Researcher: The target is the sulfur carrier subunit of a bacterial molybdopterin synthase, and the binder is a nanobody.

Target sequence: MNAIVIIPSPLRNLTNGERKVNIDFEGTSSSVKNIIIILDKLYPGTLSKVLDEDNQLHKYVNIFLDGEDIRYLDGVNTKVSDNDELSIVPAVAGGSTGCSLANR

Starting nanobody: EVKLVESGGGLVQPGGSLRLSCAASGFTFSSAAMGWYRQTPGKQRDLVADILVNGETHYGDSVKGRFTISRDNTKNTVYLQMNSLKPEDTAVYYCARPYRDNKRRELYWGQGTQVTVSS

Modelled complex:
């Protein structure tokens, strides 16, 4: 099984400039957390930039899975399937705009 | 198996208050978003409030300022405090848990609890 991780500009120094990283995983599905763990094995240091010491999303990081914000799902435990695209994006500090209950 | 069990519904007079509870099991509660929905006969279930993994909350316009969603991760429970209740708040209230499967966002539902606001 394979997922693609999209690396934001601030983290690309850790991935040797790569914007897209292919992650292979065992079984029919995985989790966002496991994908980040595999990413760190490939590019050491990425885990600590994405997850905090409690293995939750770092406060300045959001993750989207095929355009779905995982904070509205299961967070780092959100299921990842084959051919999913996982986007790591910087979170905007001091403002949360554009969230709508109508999109639920 | 995911299980959501609502409680705390009942009959209350206009202006009154109720606190709904939803006991959750079968998943990592602290890592999941939770929501409250309500349904009147013949209508679709409407989102009342949700609480995200990071603790952010959102409310429907008709309940904003009157209802408060909260969670206790040590008890695997989500709450809906309903104040200043109005007859139009009469509905079956459902606890819900969003999840992602097969690239689609889906919802697990509880059985619902009836809230009736009438004098």
């Amino acid at each position: 099984m394979n997922a693609i991780v999209i690396i934001p500009s601030p983290l690309r120094n850790l991935t040797n400039g790569e914007r897209k990283v292919n992650i292979d995983f065992e079984g029919t599905s995985s989790s966002v957390k496991n994908i980040i763990i595999i990413l760190d094995k490939l590019y050491p240091g990425t885990l600590s930039k994405v997850l905090d010491e409690d293995n939750q999303l770092h406060k300045y990081v959001n993750i989207f899975l095929d355009g779905e914000d995982i904070r509205y799902l299961d967070g780092v435990n959100t299921k990842v399937s084959d051919n999913d695209e996982l986007s790591i994006v910087p979170a905007v500090a001091g403002g949360s705009t554009g969230c709508s209950l109508a999109n639920r | 198996e995911v299980k959501l069990v609502e409680s705390g519904g009942g009959l209350v007079q206009p202006g009154g208050s109720l606190r709904l509870s939803c006991a959750a099991s079968g998943f990592t509660f602290s890592s999941a978003a939770m929501g409250w929905y309500r349904q009147t006969p013949g209508k679709q279930r409407d989102l009342v409030a949700d609480i995200l993994v990071n603790g952010e909350t959102h409310y429907g316009d008709s309940v904003k300022g009157r209802f408060t969603i909260s969670r206790d991760n040590t008890k695997n429970t989500v709450y809906l405090q309903m104040n200043s209740l109005k007859p139009e708040d009469t509905a079956v209230y459902y606890c819900a848990r969003p999840y992602r499967d097969n690239k689609r966002r889906e919802l697990y539902w509880g059985q619902g609890t009836q809230v009736t606001v009438s004098s």

Where is the site?

Modeller: Mostly on loops, where the target's Tyr72 and Leu73 lie among acidic residues (Asp66, Asp74, Asp84) and basic ones (Arg71, Lys79, Arg104). Numbering runs sequentially along each chain, with no antibody scheme. Nothing here is measured in a lab: every structure and outcome is a computed prediction.

Researcher: If D50S and Y59K go into the binder, is the complex more or less stable?

Modeller: Less stable, by prediction. In CDR2, Asp50 forms a salt bridge with target Arg104, while Tyr59 only grazes target Leu101. Removing the acid plausibly costs that bridge, but the mutant cannot be placed reliably. The starting design remains the running best.

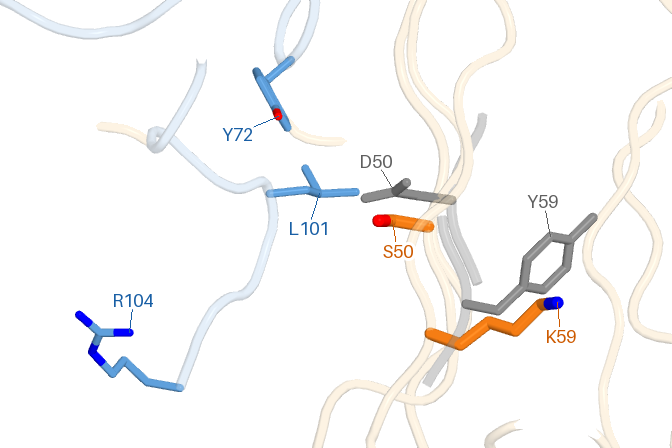
D50S and Y59K are shown with target Tyr72, Leu101 and Arg104, with old side chains gray, new ones orange and target residues blue. Dashes in these pictures mark polar contacts in a single prediction; only those that persist from model to model count as bonds in the text.

Researcher: Tell me plainly whether D101E with L107Y helps or harms binding.

Modeller: It helps, as modelled, and becomes the running best. In CDR3, Glu101 keeps the aspartate's salt bridge to target Lys79, and neither residue at 107 makes a steady contact. Elsewhere, binder Arg105 gains a bridge to target Glu68, while binder Leu47 and His58 lose some packing. The longer acid may let CDR3 settle differently, though either substitution could be responsible.

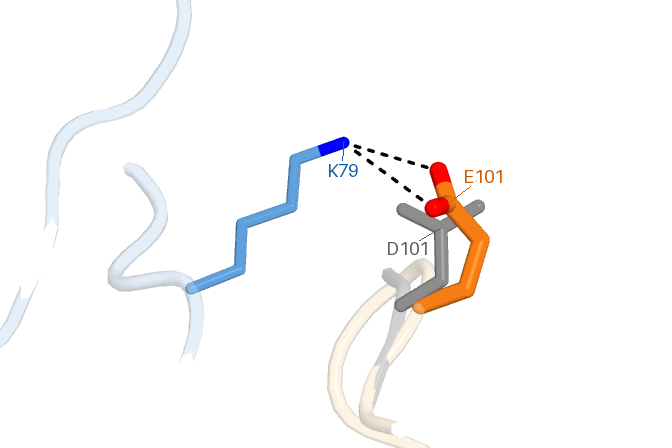
D101E is shown with target Lys79.

Researcher: Any binding penalty from A33P with P98M?

Modeller: Yes, a large predicted penalty. Ala33 in CDR1 rests against target Tyr72 and shares a backbone hydrogen bond with target Leu73; Pro98 in CDR3 only brushes both. The mutant's arrangement is uncertain. Proline has no backbone NH and restricts the chain's shape, so it may disrupt that bond, while losing Pro98 could loosen CDR3.

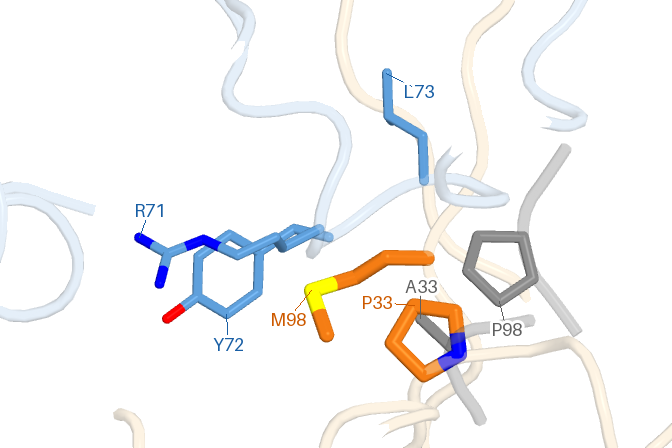
A33P and P98M are shown with target Arg71, Tyr72 and Leu73.

Researcher: What is your best estimate: do V53W and N54W strengthen, weaken or preserve binding?

Modeller: They weaken it, by this prediction. In CDR2, Val53 bonds backbone to backbone with target Arg71 and leans on target Asp74, while Asn54 hardly reaches that arginine. No dependable pose emerges for the mutant; two adjacent tryptophans may be too bulky for so close an approach.

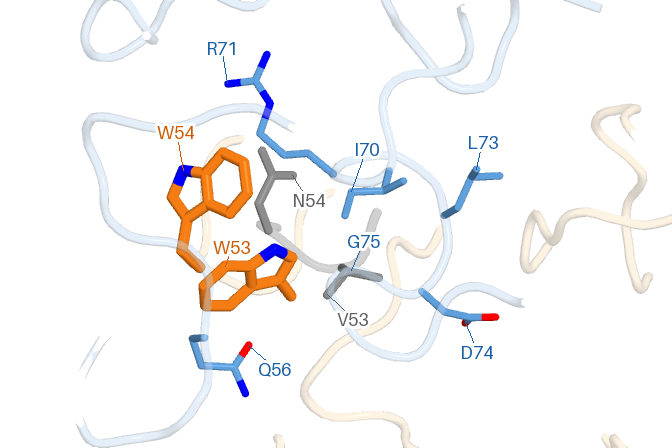
V53W and N54W are shown with target Arg71, Leu73, Asp74 and Gly75.

Researcher: Would ordering R100T with R105Y give me a better binder than I have now?

Modeller: No, a far worse one is predicted. In CDR3, Arg100 bridges to target Asp66 and Asp84 and lies against target Leu65, Leu73 and Thr78, while Arg105 pairs with target Glu68. The new contacts are unclear, but neutral threonine and tyrosine cannot form those salt bridges, a likely reason for the drop.

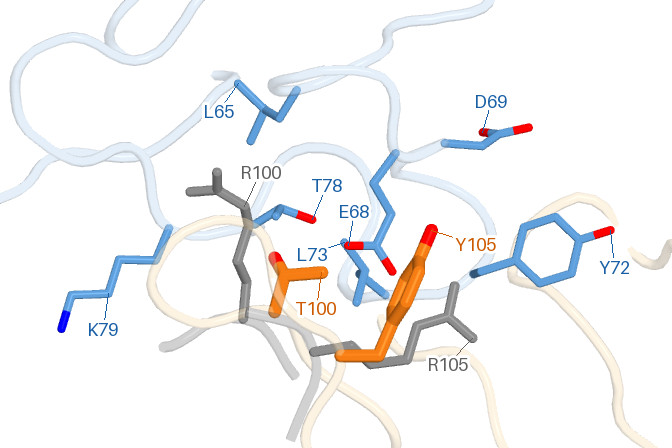
R100T and R105Y are laid onto the earlier design's pose, with target Leu65, Glu68, Leu73 and Thr78.

Researcher: Could S31I with L52D boost affinity?

Modeller: No, predicted binding falls sharply. Ser31 in CDR1 hydrogen-bonds to target Asn77, and Leu52 in CDR2 sits against target Arg71 and Tyr72. Isoleucine lacks the hydroxyl, and aspartate may be costly to bury beside an aromatic ring. With no trustworthy mutant structure, both explanations remain inferences.

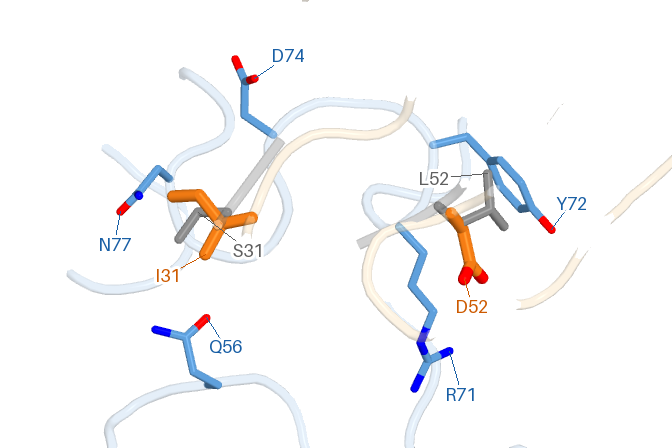
S31I and L52D are shown with target Arg71, Tyr72 and Asn77.

Researcher: With L52R and R97H, is the complex more or less stable?

Modeller: About equally stable, as computed, so the running best stays. Binder Arg52 keeps leucine's packing and adds a hydrogen bond to target Tyr72, but brings positive charge near target Arg71. In CDR3, His97 hydrogen-bonds to target Asp74 where arginine makes a salt bridge. The gains and costs may cancel.

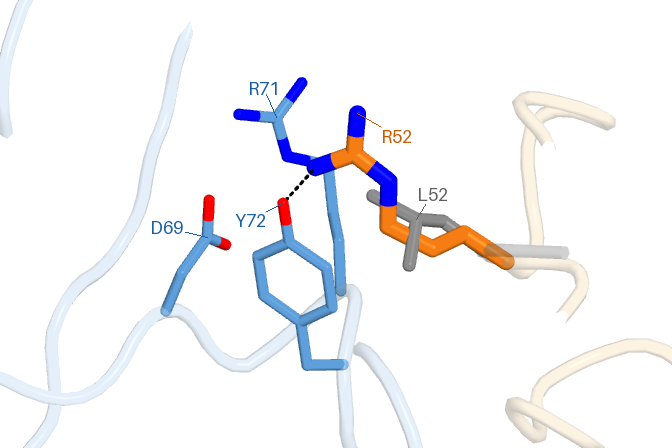
L52R is shown with target Asp69, Arg71 and Tyr72.

Researcher: Plainly, does R100Q with R105V help or harm?

Modeller: It greatly harms predicted binding, leaving no convincing pose. The binder again gives up the arginines that pair with target Asp66, Asp84 and Glu68. Glutamine is long and polar but uncharged, and valine is short and nonpolar, suggesting that charge matters at one or both positions.

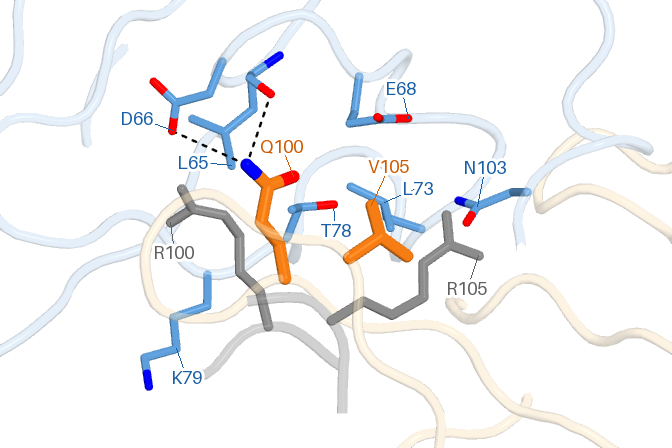
R100Q and R105V are shown with target Leu65, Asp66, Glu68 and Thr78.

Researcher: Any binding penalty from L52A with N54D?

Modeller: None; it's a large predicted bonus, and this becomes the running best. Binder Ala52 still contacts target Arg71 and Tyr72, and Asp54 turns a marginal contact with that arginine into a salt bridge. Binder Asp50, Glu56 and His58 gain interactions with target Tyr72, although binder Ser31 loses its hydrogen bond and Arg100 some packing. A smaller side chain and a complementary charge may together seat CDR2 more snugly.

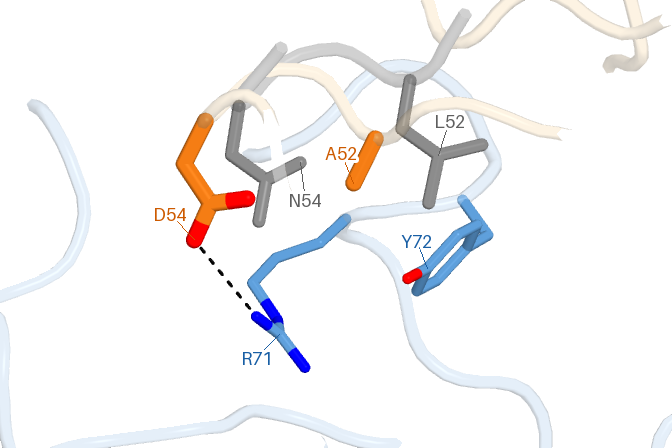
L52A and N54D are shown with target Arg71 and Tyr72.

Researcher: By your estimate, do S31T and R97L strengthen, weaken or preserve binding?

Modeller: They weaken it greatly, as modelled. Binder Thr31, like serine, only skims the target. Binder Leu97, however, loses arginine's bridge to target Asp74 and finds no steady replacement. Leaving that acid without its partner is the likelier cause, and fits the earlier tolerance of a histidine that still bonds to it.

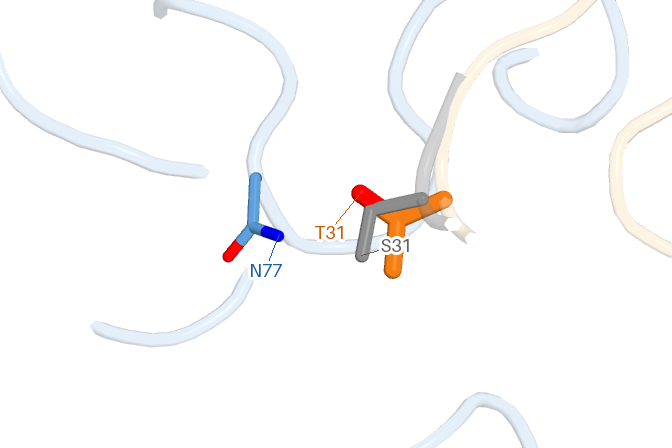
S31T is shown with target Asn77.

Researcher: Would ordering A52L with H58N give me a better binder?

Modeller: No, a worse one, by prediction. In CDR2, Leu52 touches the same residues as alanine, while Asn58 loses histidine's hydrogen bond and packing with target Tyr72. Binder Asp50, Glu56 and Arg105 also lose interactions with that tyrosine. Restored leucine may hold the loop away, but its effect is not separated from the asparagine's.

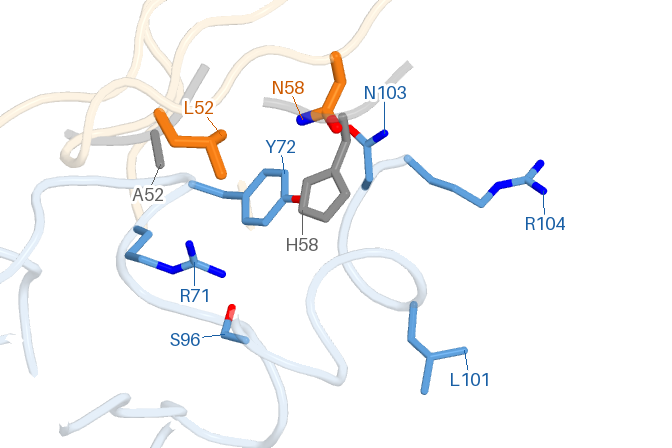
A52L and H58N are shown with target Arg71, Tyr72 and Leu101.

Researcher: Could E56M with E101W boost affinity?

Modeller: No, computed binding drops steeply. Glu56 in CDR2 bridges to target Arg71 and hydrogen-bonds to target Tyr72; methionine scarcely meets either. Binder Trp101 loses glutamate's bridge to target Lys79. These losses probably outweigh any relief from removing a negative charge near target Asp69.

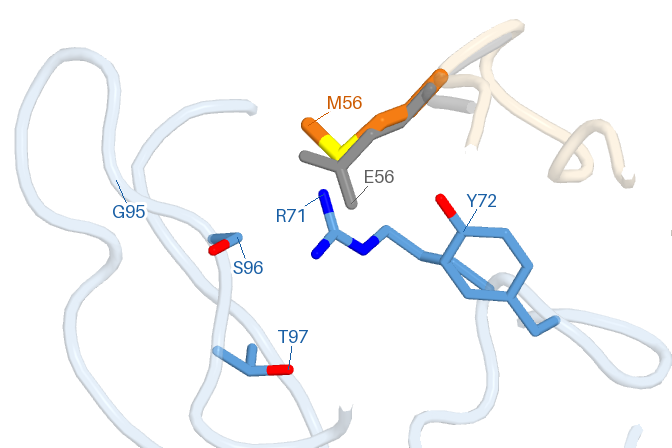
E56M is shown with target Arg71, Tyr72 and Ser96.

Researcher: If R100E and Y107S go in, is the complex more or less stable?

Modeller: Far less stable, in the prediction. Binder Arg100 pairs with target Asp66 and Asp84, whereas Tyr107 only grazes target Arg104. The mutant's placement is unresolved, but glutamate would be expected to repel those acids. Losing the tyrosine may also contribute.

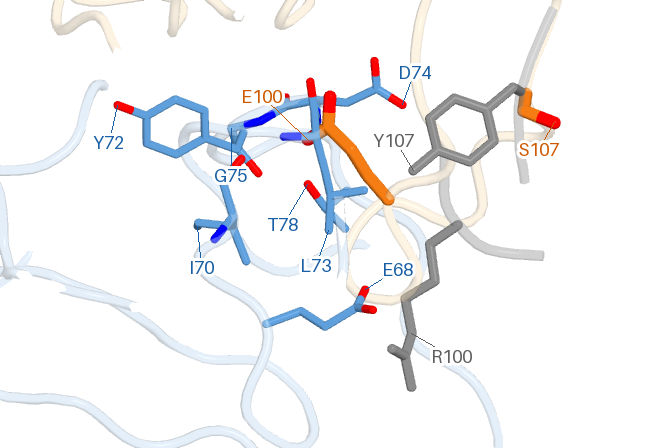
R100E and Y107S are laid onto the earlier design's pose, with target Glu68, Tyr72, Leu73 and Thr78.

Researcher: Tell me whether D54E with Y107L helps or harms.

Modeller: It harms modelled binding severely. Binder Glu54 retains aspartate's bridge to target Arg71, and Leu107 gives up only a faint contact. Binder Arg105 loses a hydrogen bond to the backbone of target Tyr72, but other contacts appear. The contacts do not explain so large a drop.

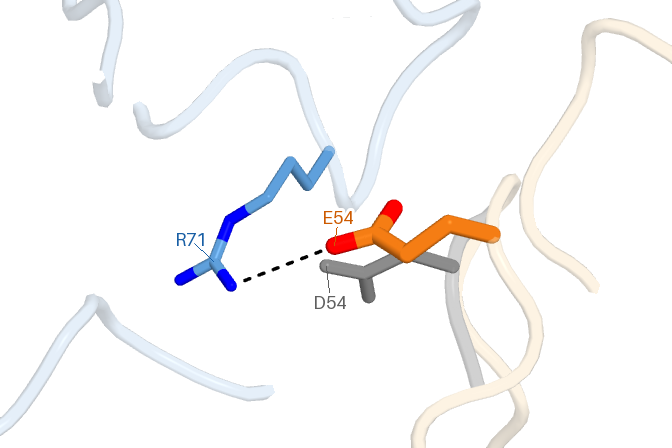
D54E is shown with target Arg71.

Researcher: Any binding penalty from V53P with Y59A?

Modeller: Yes, a predicted penalty. Binder Pro53 still touches target Arg71 but loses valine's backbone hydrogen bond to it, along with packing against target Gly75. Binder position 59 stays peripheral, and some CDR3 contacts rearrange. Proline's missing NH is a plausible cause.

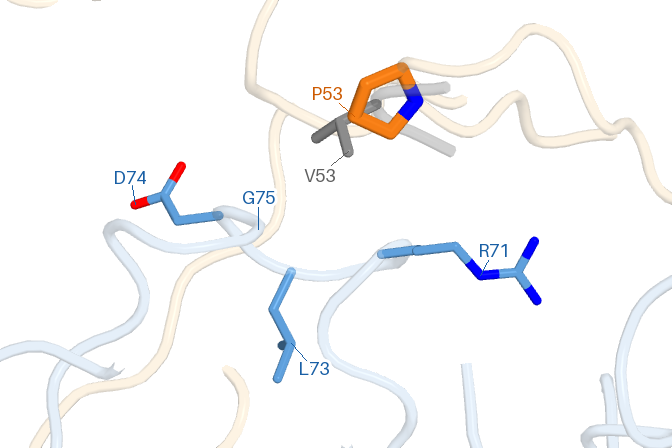
V53P is shown with target Arg71, Leu73, Asp74 and Gly75.

Researcher: What is your estimate for S31N with H58N: strengthened, weakened or preserved binding?

Modeller: Strengthened, by this prediction, making it the running best. Binder Asn31 remains as loosely engaged as serine. Binder Asn58 keeps histidine's hydrogen bond to target Tyr72 and shifts its packing to target Leu101, while binder Asp50 gains packing against target Arg104. H58N also appears in the poorer mutant with Leu52, so its value may depend on its neighbours, or Asn31 may contribute indirectly.

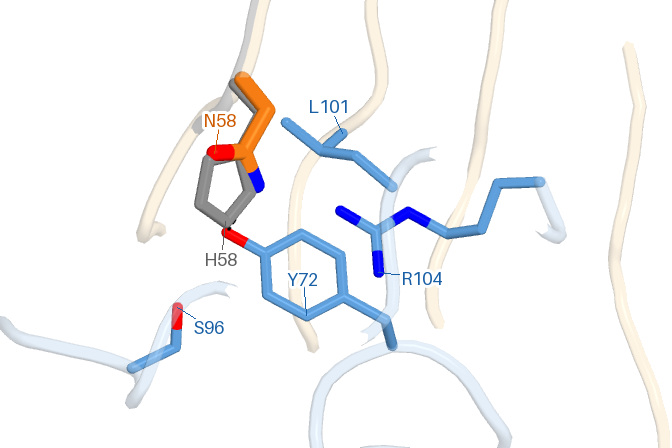
H58N is shown with target Tyr72, Ser96, Leu101 and Arg104.

Researcher: Would ordering D50E with R105L give me a better binder?

Modeller: No, a worse one is expected. Binder Glu50 keeps the bridge to target Arg104, but packing against that arginine is lost from this position and from framework Tyr37 and Leu47. Binder Leu105 loses the bridge to target Glu68 and the hydrogen bond to target Tyr72's backbone. Either set of losses could account for it.

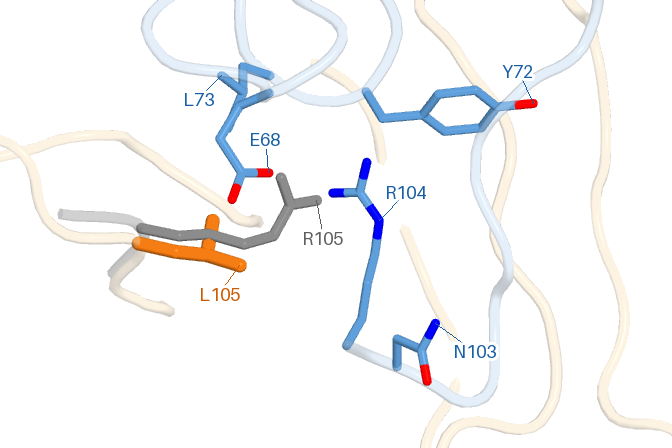
R105L is shown with target Glu68, Tyr72, Leu73 and Arg104.

Researcher: Which design is best overall?

Modeller: The one carrying S31N, L52A, N54D, H58N, D101E and L107Y. It is predicted to bind far better than the start, with a confidently modelled interface.

Final nanobody: EVKLVESGGGLVQPGGSLRLSCAASGFTFSNAAMGWYRQTPGKQRDLVADIAVDGETNYGDSVKGRFTISRDNTKNTVYLQMNSLKPEDTAVYYCARPYRENKRREYYWGQGTQVTVSS

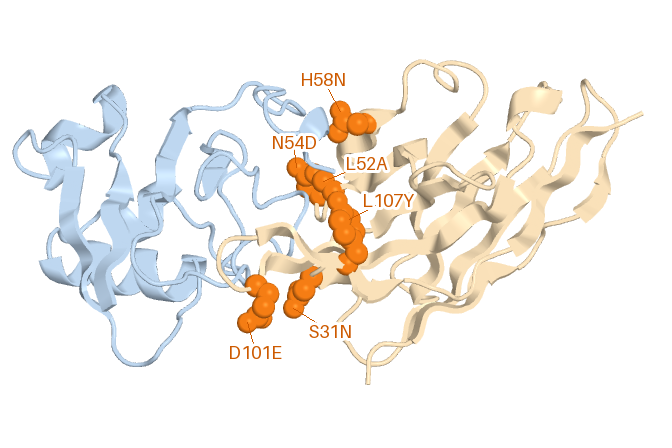
The whole final complex shows the target in pale blue and the binder in pale orange, with side chains that differ from the start as orange spheres.

Researcher: What does this target want from a binder?

Modeller: The predictions favor matched charges around a close fit to target Arg71, Tyr72 and Leu73. In CDR3, that means Arg100 and Lys103 facing target Asp66 and Asp84, Arg105 facing target Glu68, and arginine or possibly another hydrogen-bond donor at 97 for target Asp74. Binder Asp50, Asp54 and Glu101 answer target Arg104, Arg71 and Lys79, respectively.

At the centre, they favor binder Ala33 and Val53 with their backbone hydrogen bonds intact, a small residue at 52 alongside Asp54, and polar side chains at 56 and 58 that bond to target Tyr72.

They disfavor proline at binder positions 33 and 53, paired tryptophans at 53 and 54, and swapping the salt-bridging residues for nonpolar or oppositely charged ones. Even mutants that lengthen Asp50 or Asp54 to glutamate fare worse. Because every substitution comes with a partner, each single-position preference remains an inference.